# Side-chain recognition between a minibinder and ribosomal protein bS16

The target is small ribosomal subunit protein bS16.

Target sequence: MVVIRLSRGGAKGRPFFNIVVADKRVRRDGRFIERLGFYNPTAKENEEGLRIMQDRLTYWKSVGAQSSPTVERLVKQAAKQMA

Starting minibinder: SELEELKEDLGKRLGEKSYIALDVFYEIFEKYMNGDYNYEDYGEEYDFNPDVVEMYKDSLYEVIKKHEPKKVSDETKSKIDLFFEIMKEKVESR

Computed backbone of the complex, before any changes:
Amino acid sequence: MVVIRLSRGGAKGRPFFNIVVADKRVRRDGRFIERLGFYNPTAKENEEGLRIMQDRLTYWKSVGAQSSPTVERLVKQAAKQMA
Amino acid sequence: SELEELKEDLGKRLGEKSYIALDVFYEIFEKYMNGDYNYEDYGEEYDFNPDVVEMYKDSLYEVIKKHEPKKVSDETKSKIDLFFEIMKEKVESR
């Protein structure tokens, strides 16, 4: 089962999240298949805080990947920023 | 659960960008508590501890300061603080 979810990135006391495609059944190595973007809630005003590769998102959704509710909210927010 | 109820109530009080940050922090917490996070992330900290929870709370306040048009009410602040305090308690008892 392939899912689109958040993965904790960055380290040094600031939240940073990758938006990734992963196989939920593969537990042993914790690897993801593809990184679709990122979310940095504390990005500075002149920094990009949310990016999603819409074409890659569309492809994975078309082959049955499911997103968490939180990823869906981020996708919606990213779409608003492009308008 | 208590955290889910607080999160929903805070969703009525916070703007969209602030709530998205809270929602993300809650999802990561839930993954750790259910064991899902440990096999999904490279370089993740297996020690999802109270210091990490405090960092998420501080980050939420930073997001609020940046994006909310007005200072949050004392009641809203109390609910945010309680949300993260409950999260810390659950992490400590895991």

All structures and binding outcomes here are computed predictions, not measurements.

## 1. V24→W

Binding is examined for the V24→W mutant, and the prediction is a large loss relative to the starting design, which remains the baseline until a mutant improves on it. In the binder's second helix, V24 nestles among target L6, F17, Y39 and T70. Tryptophan yields no reliable binding arrangement, probably because its indole is too large for the space.

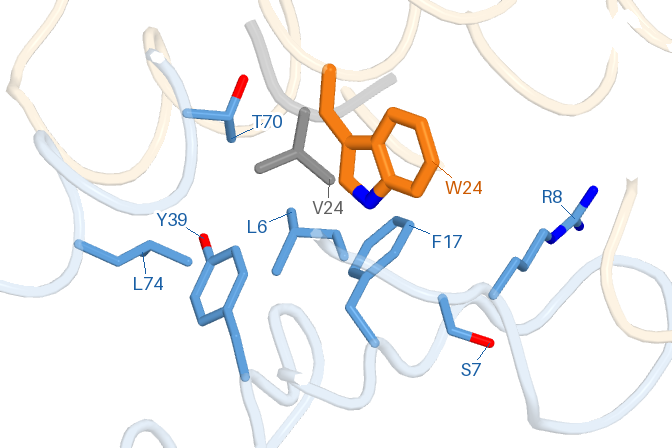
V24→W, with the old side chain gray, the new one orange, and target residues including L6, F17, Y39 and T70 blue. Here and below, any dashes link polar atoms that lie close in one sampled model; the text follows the consensus of the predictions, so the two can differ.

## 2. V24→L

Applied to this binder, V24→L is predicted to be highly detrimental. Leucine preserves the hydrophobic character that suits target L6 and F17, yet the binder can no longer be placed with confidence. Even one extra carbon appears to crowd the site.

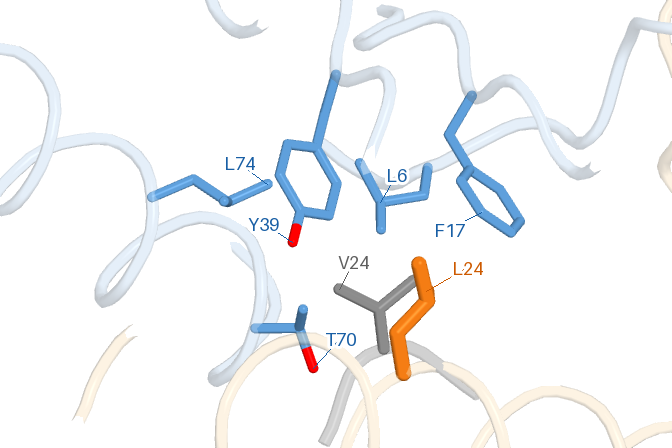
V24→L among target L6, F17, Y39, T70 and L74.

## 3. I20→T

Relative to the baseline, I20→T makes the modelled interaction neither stronger nor weaker. In helix 2, I20 rests against target Y39, R73, L74 and Q77. The smaller, polar threonine loses Y39 but hydrogen-bonds to Q77. The binder shifts, its D23 releasing target T70 and its E45 pairing with target R8, so gains may offset losses.

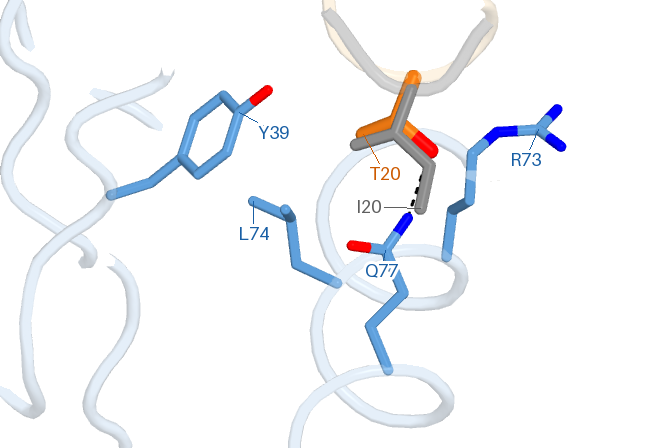
I20→T beside target Y39, R73, L74 and Q77.

## 4. F25→L

For the F25→L mutant, the computed result is a large loss of binding. F25, in helix 2, lies against target P15, F17 and P41, and leucine leaves no dependable complex. Prolines and phenylalanine associate well with a flat aromatic face, which leucine presumably cannot replace.

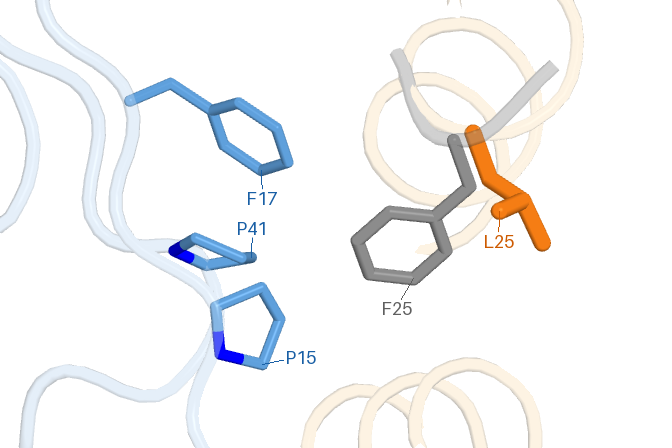
F25→L against target P15, F17 and P41.

## 5. V24→I

The V24→I mutation is predicted to harm binding severely. Isoleucine keeps valine's β-branch, but no trustworthy fit against target L6, F17, Y39 and T70 emerges. Together with the leucine and tryptophan results, this points to excess volume as the difficulty.

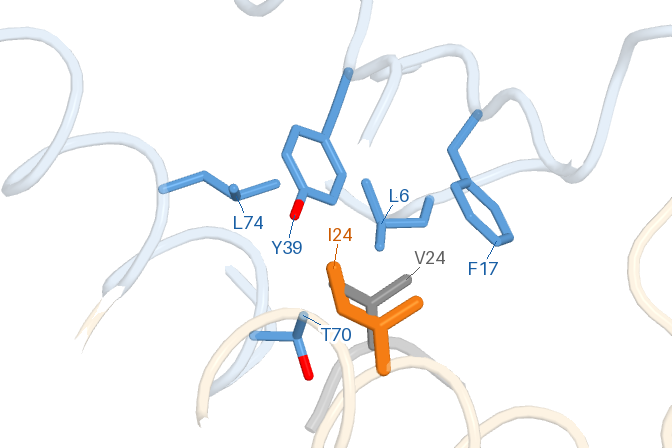
V24→I among target L6, F17, Y39, T70 and L74.

## 6. E62→K

Compared with the baseline, E62→K leaves predicted binding about the same. In helix 3, E62 forms a salt bridge with target R14 and touches T42. Lysine retains only the T42 contact, while binder Y42 gains one with target R8. Tolerance of a reversed charge suggests that the bridge contributes little.

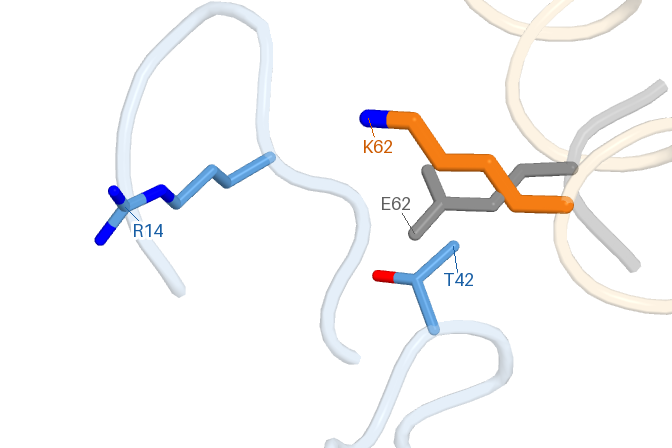
E62→K near target R14 and T42.

## 7. V63→A

When binding is modelled for V63→A, the result is a loss. Valine reaches from helix 3 to target P41, which alanine only grazes. New contacts elsewhere, including a salt bridge from binder D41 to target R5, apparently do not make up for the lost nonpolar packing.

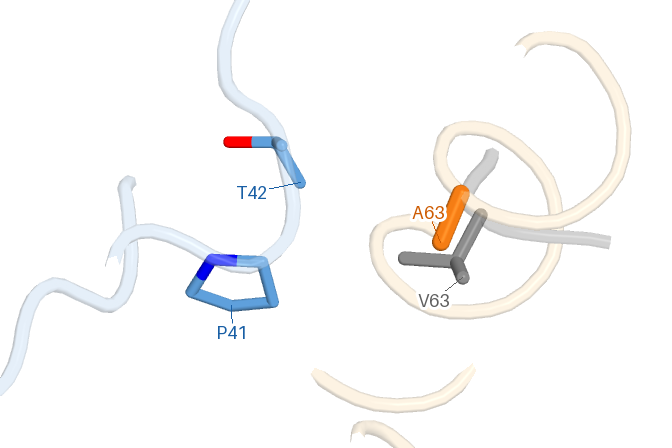
V63→A beside target P41 and T42.

## 8. Y39→W

In the binder, Y39→W is expected to be neutral for binding. This loop tyrosine skims target R27, D29, G30 and R31, whereas tryptophan leans against R8. An indole suits arginine, but binder I20 also loses contact with the target's own Y39, perhaps cancelling any benefit.

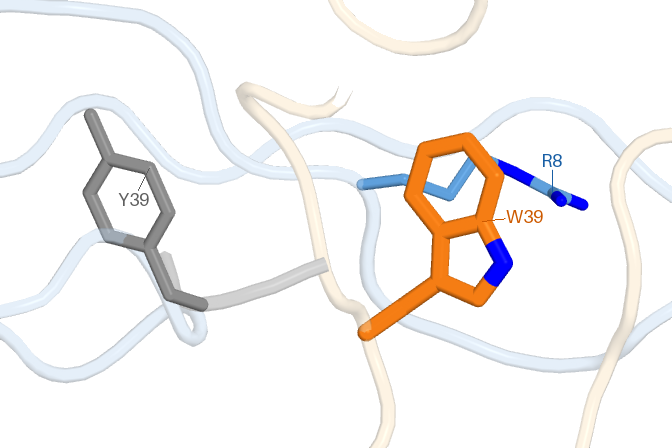
Binder Y39→W near target R8, with the old binder laid onto the new pose.

## 9. S59→R

Relative to the baseline, S59→R weakens the predicted interaction. Serine in helix 3 touches target P15. Arginine keeps that contact, reaches target T42 and hydrogen-bonds to the G13 backbone, but brings positive charge close to R14. Repulsion may outweigh the additions, as may lost contacts such as that between binder F25 and target P15.

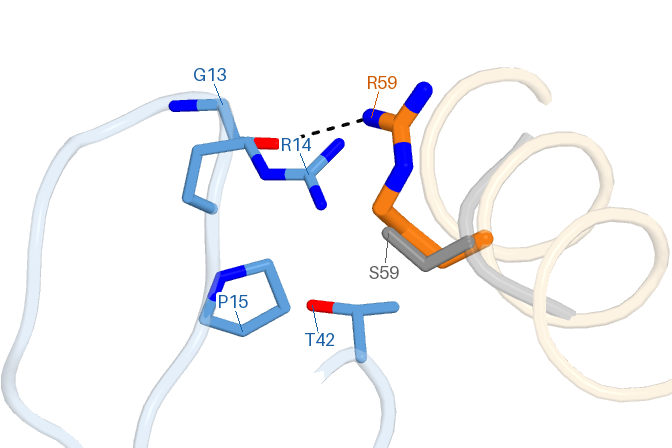
S59→R beside target G13, R14, P15 and T42.

## 10. D23→N

Binding computed for the D23→N mutant falls below the baseline. From helix 2, D23 hydrogen-bonds to target T70 and forms a salt bridge with R73. Asparagine, similar in size but uncharged, merely rests against R73, which suggests that the carboxylate is what matters.

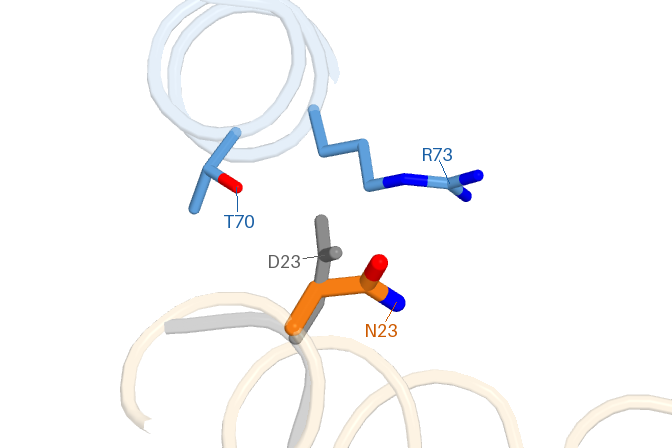
D23→N facing target T70 and R73.

## 11. Y56→V

Applied to this binder, Y56→V is predicted to be very damaging to binding. The helix 3 tyrosine covers target P15 and F17, and with valine the binder's placement becomes uncertain. A short, branched side chain probably cannot span these rings.

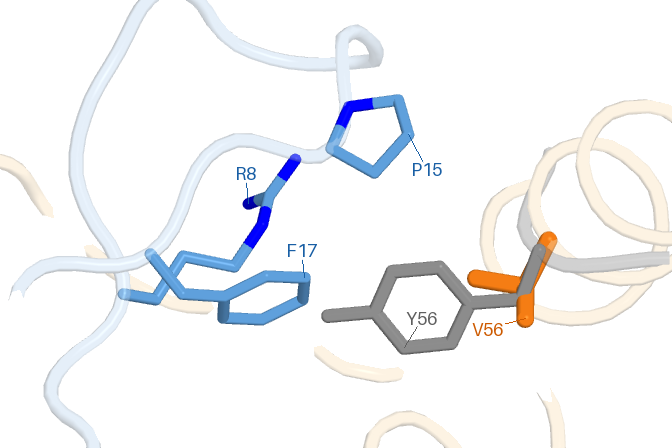
Y56→V near target R8, P15 and F17.

## 12. K31→R

Against the baseline, K31→R makes the modelled interaction stronger. The helix 2 lysine has no lasting partner, whereas arginine lies along target R5 and hydrogen-bonds to the L6 backbone. Binder D36 gains a salt bridge with target R5, possibly easing the approach of like charges. This mutant becomes the baseline.

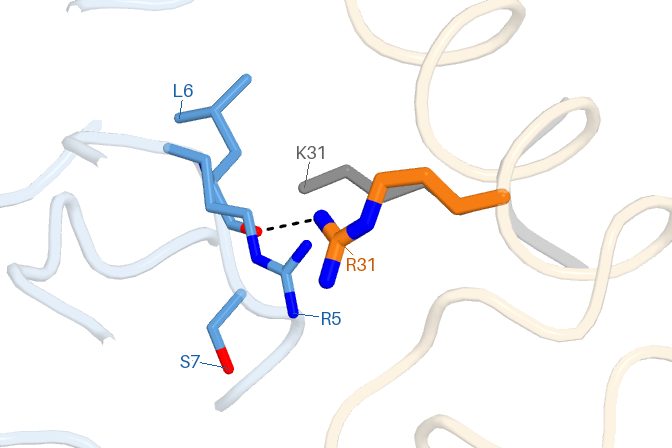
K31→R alongside target R5, L6 and S7.

## 13. Y46→F

Binding is examined for Y46→F, and the prediction is parity with the new baseline. The loop tyrosine makes no persistent contact, while phenylalanine settles against target R8. That contact seems to add little, and the mutation is not kept.

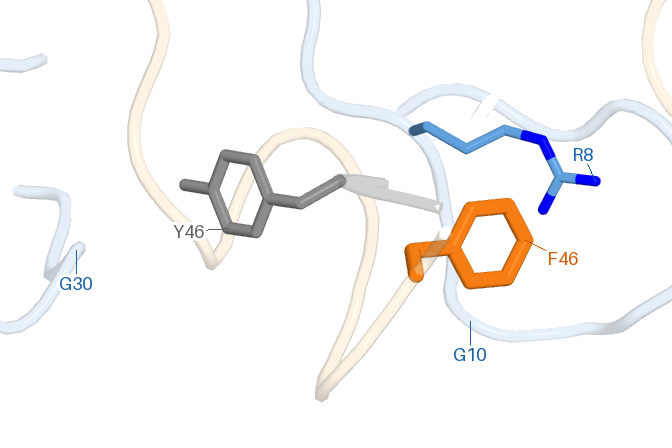
Y46→F near target R8, G10 and G30.

## 14. Y56→M

The Y56→M mutation is predicted to be detrimental to binding. Methionine gives up tyrosine's contact with target P15 and only brushes F17. Binder F25 also loses target P15, although binder Y46 reaches target R8 and K12. As with valine, hydrophobicity alone seems a poor substitute for the ring.

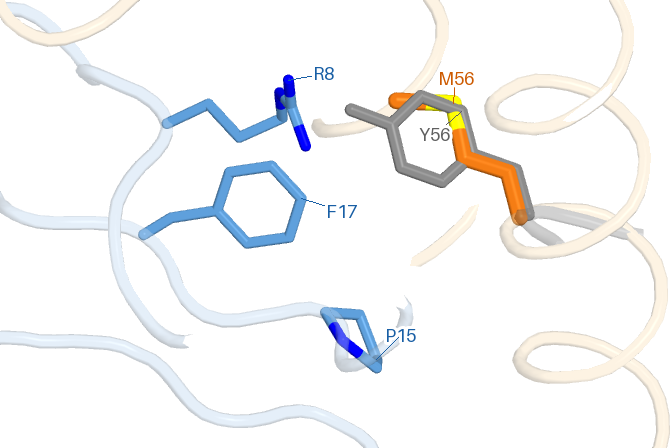
Y56→M near target R8, P15 and F17.

## 15. V24→A

Relative to the baseline, V24→A makes the predicted interaction much stronger. Alanine keeps valine's contacts with target F17 and Y39 but relinquishes L6 and T70. New hydrogen bonds join the backbone of binder D23 to target T70, and binder E27 to the backbone of target L6. A methyl group plausibly lets helix 2 seat more closely, consistent with the losses from larger residues. A24 joins R31 in the baseline.

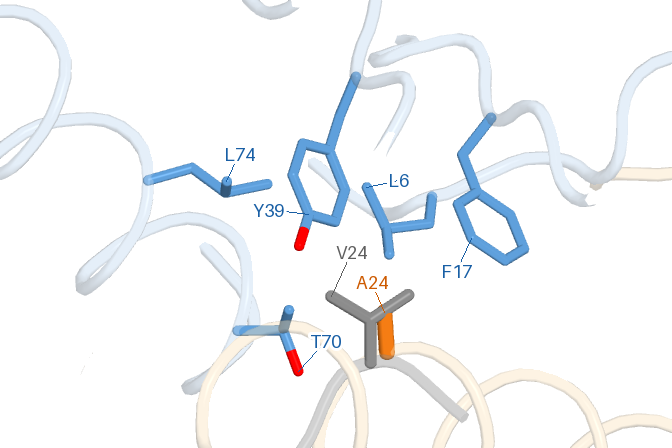
V24→A among target L6, F17, Y39, T70 and L74.

## 16. G15→S

For G15→S, computed binding is level with the baseline. Neither residue at this loop position steadily engages the target. Neighbouring binder E16 switches its salt bridge from target K80 to R73, apparently an even exchange.

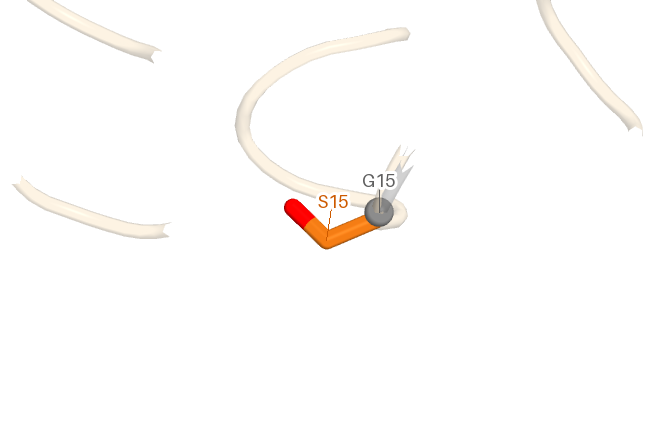
G15→S, with no target residue close enough to draw.

## 17. E44→Y

In this binder, E44→Y is expected to have a neutral effect on binding. The loop glutamate has no regular partner, while tyrosine meets target K12. Nearby contacts also appear, including a hydrogen bond from binder N38 to target R5. The contacts do not explain why no gain follows.

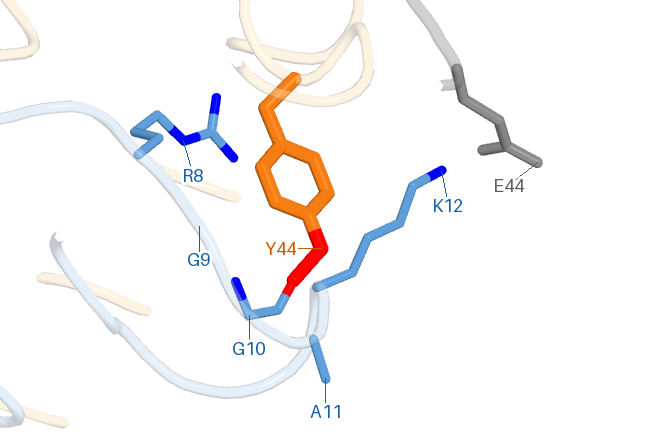
E44→Y near target R8 through K12, with the old binder laid onto the new pose.

## 18. E45→Y

Compared with the baseline, E45→Y neither strengthens nor weakens the modelled interaction. Unlike the unengaged loop glutamate, tyrosine lies across target G10, A11 and K12, and its backbone hydrogen-bonds to R8. The cost of ordering a loop may absorb the benefit.

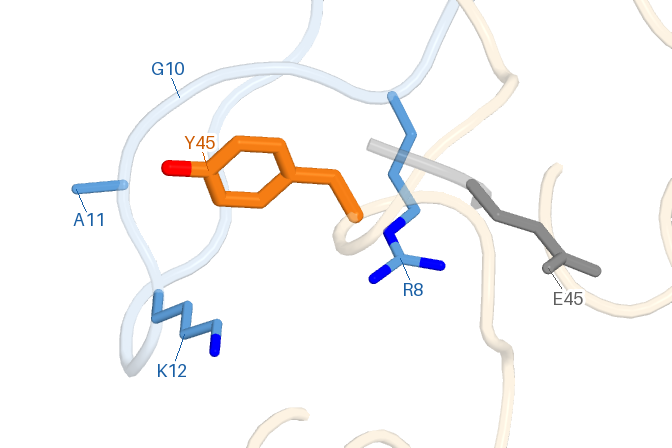
Binder E45→Y near target R8, G10, A11 and K12, with the old binder laid onto the new pose.

## What bS16 asks of a binder

The best design carries K31→R and V24→A. Its complex is modelled with confidence, and its predicted binding is far better than that of the starting design.

Final sequence: SELEELKEDLGKRLGEKSYIALDAFYEIFERYMNGDYNYEDYGEEYDFNPDVVEMYKDSLYEVIKKHEPKKVSDETKSKIDLFFEIMKEKVESR

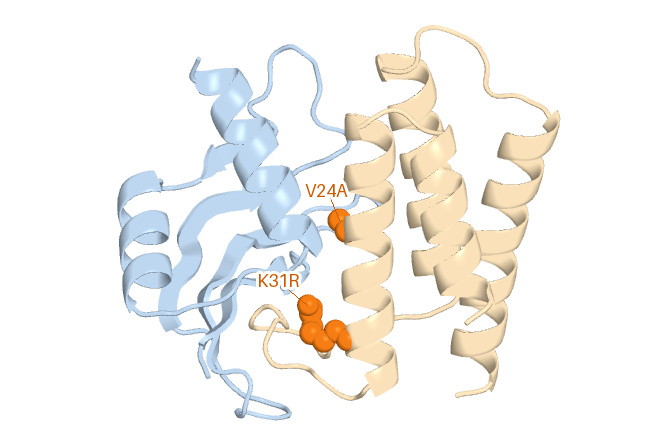
The final complex, with the target pale blue, the binder pale orange and the changed side chains, A24 and R31, as orange spheres.

The predictions favor an interface carried by binder helices 2 and 3. Position 24 needs a small side chain, with alanine the best of those tried against target F17 and Y39. Aromatic rings at 25 and 56 cover target P15 and F17, and valine at 63 reaches target P41. Among the polar positions, aspartate at 23 engages target T70 and R73, and arginine at 31 reaches the backbone of target L6.

The same predictions argue against enlarging binder residue 24, removing either ring, shortening 63, neutralizing 23, or placing arginine at 59 beside target R14. Threonine at 20 and lysine at 62 are tolerated, while the extra loop contacts tried bring no clear gain in predicted binding.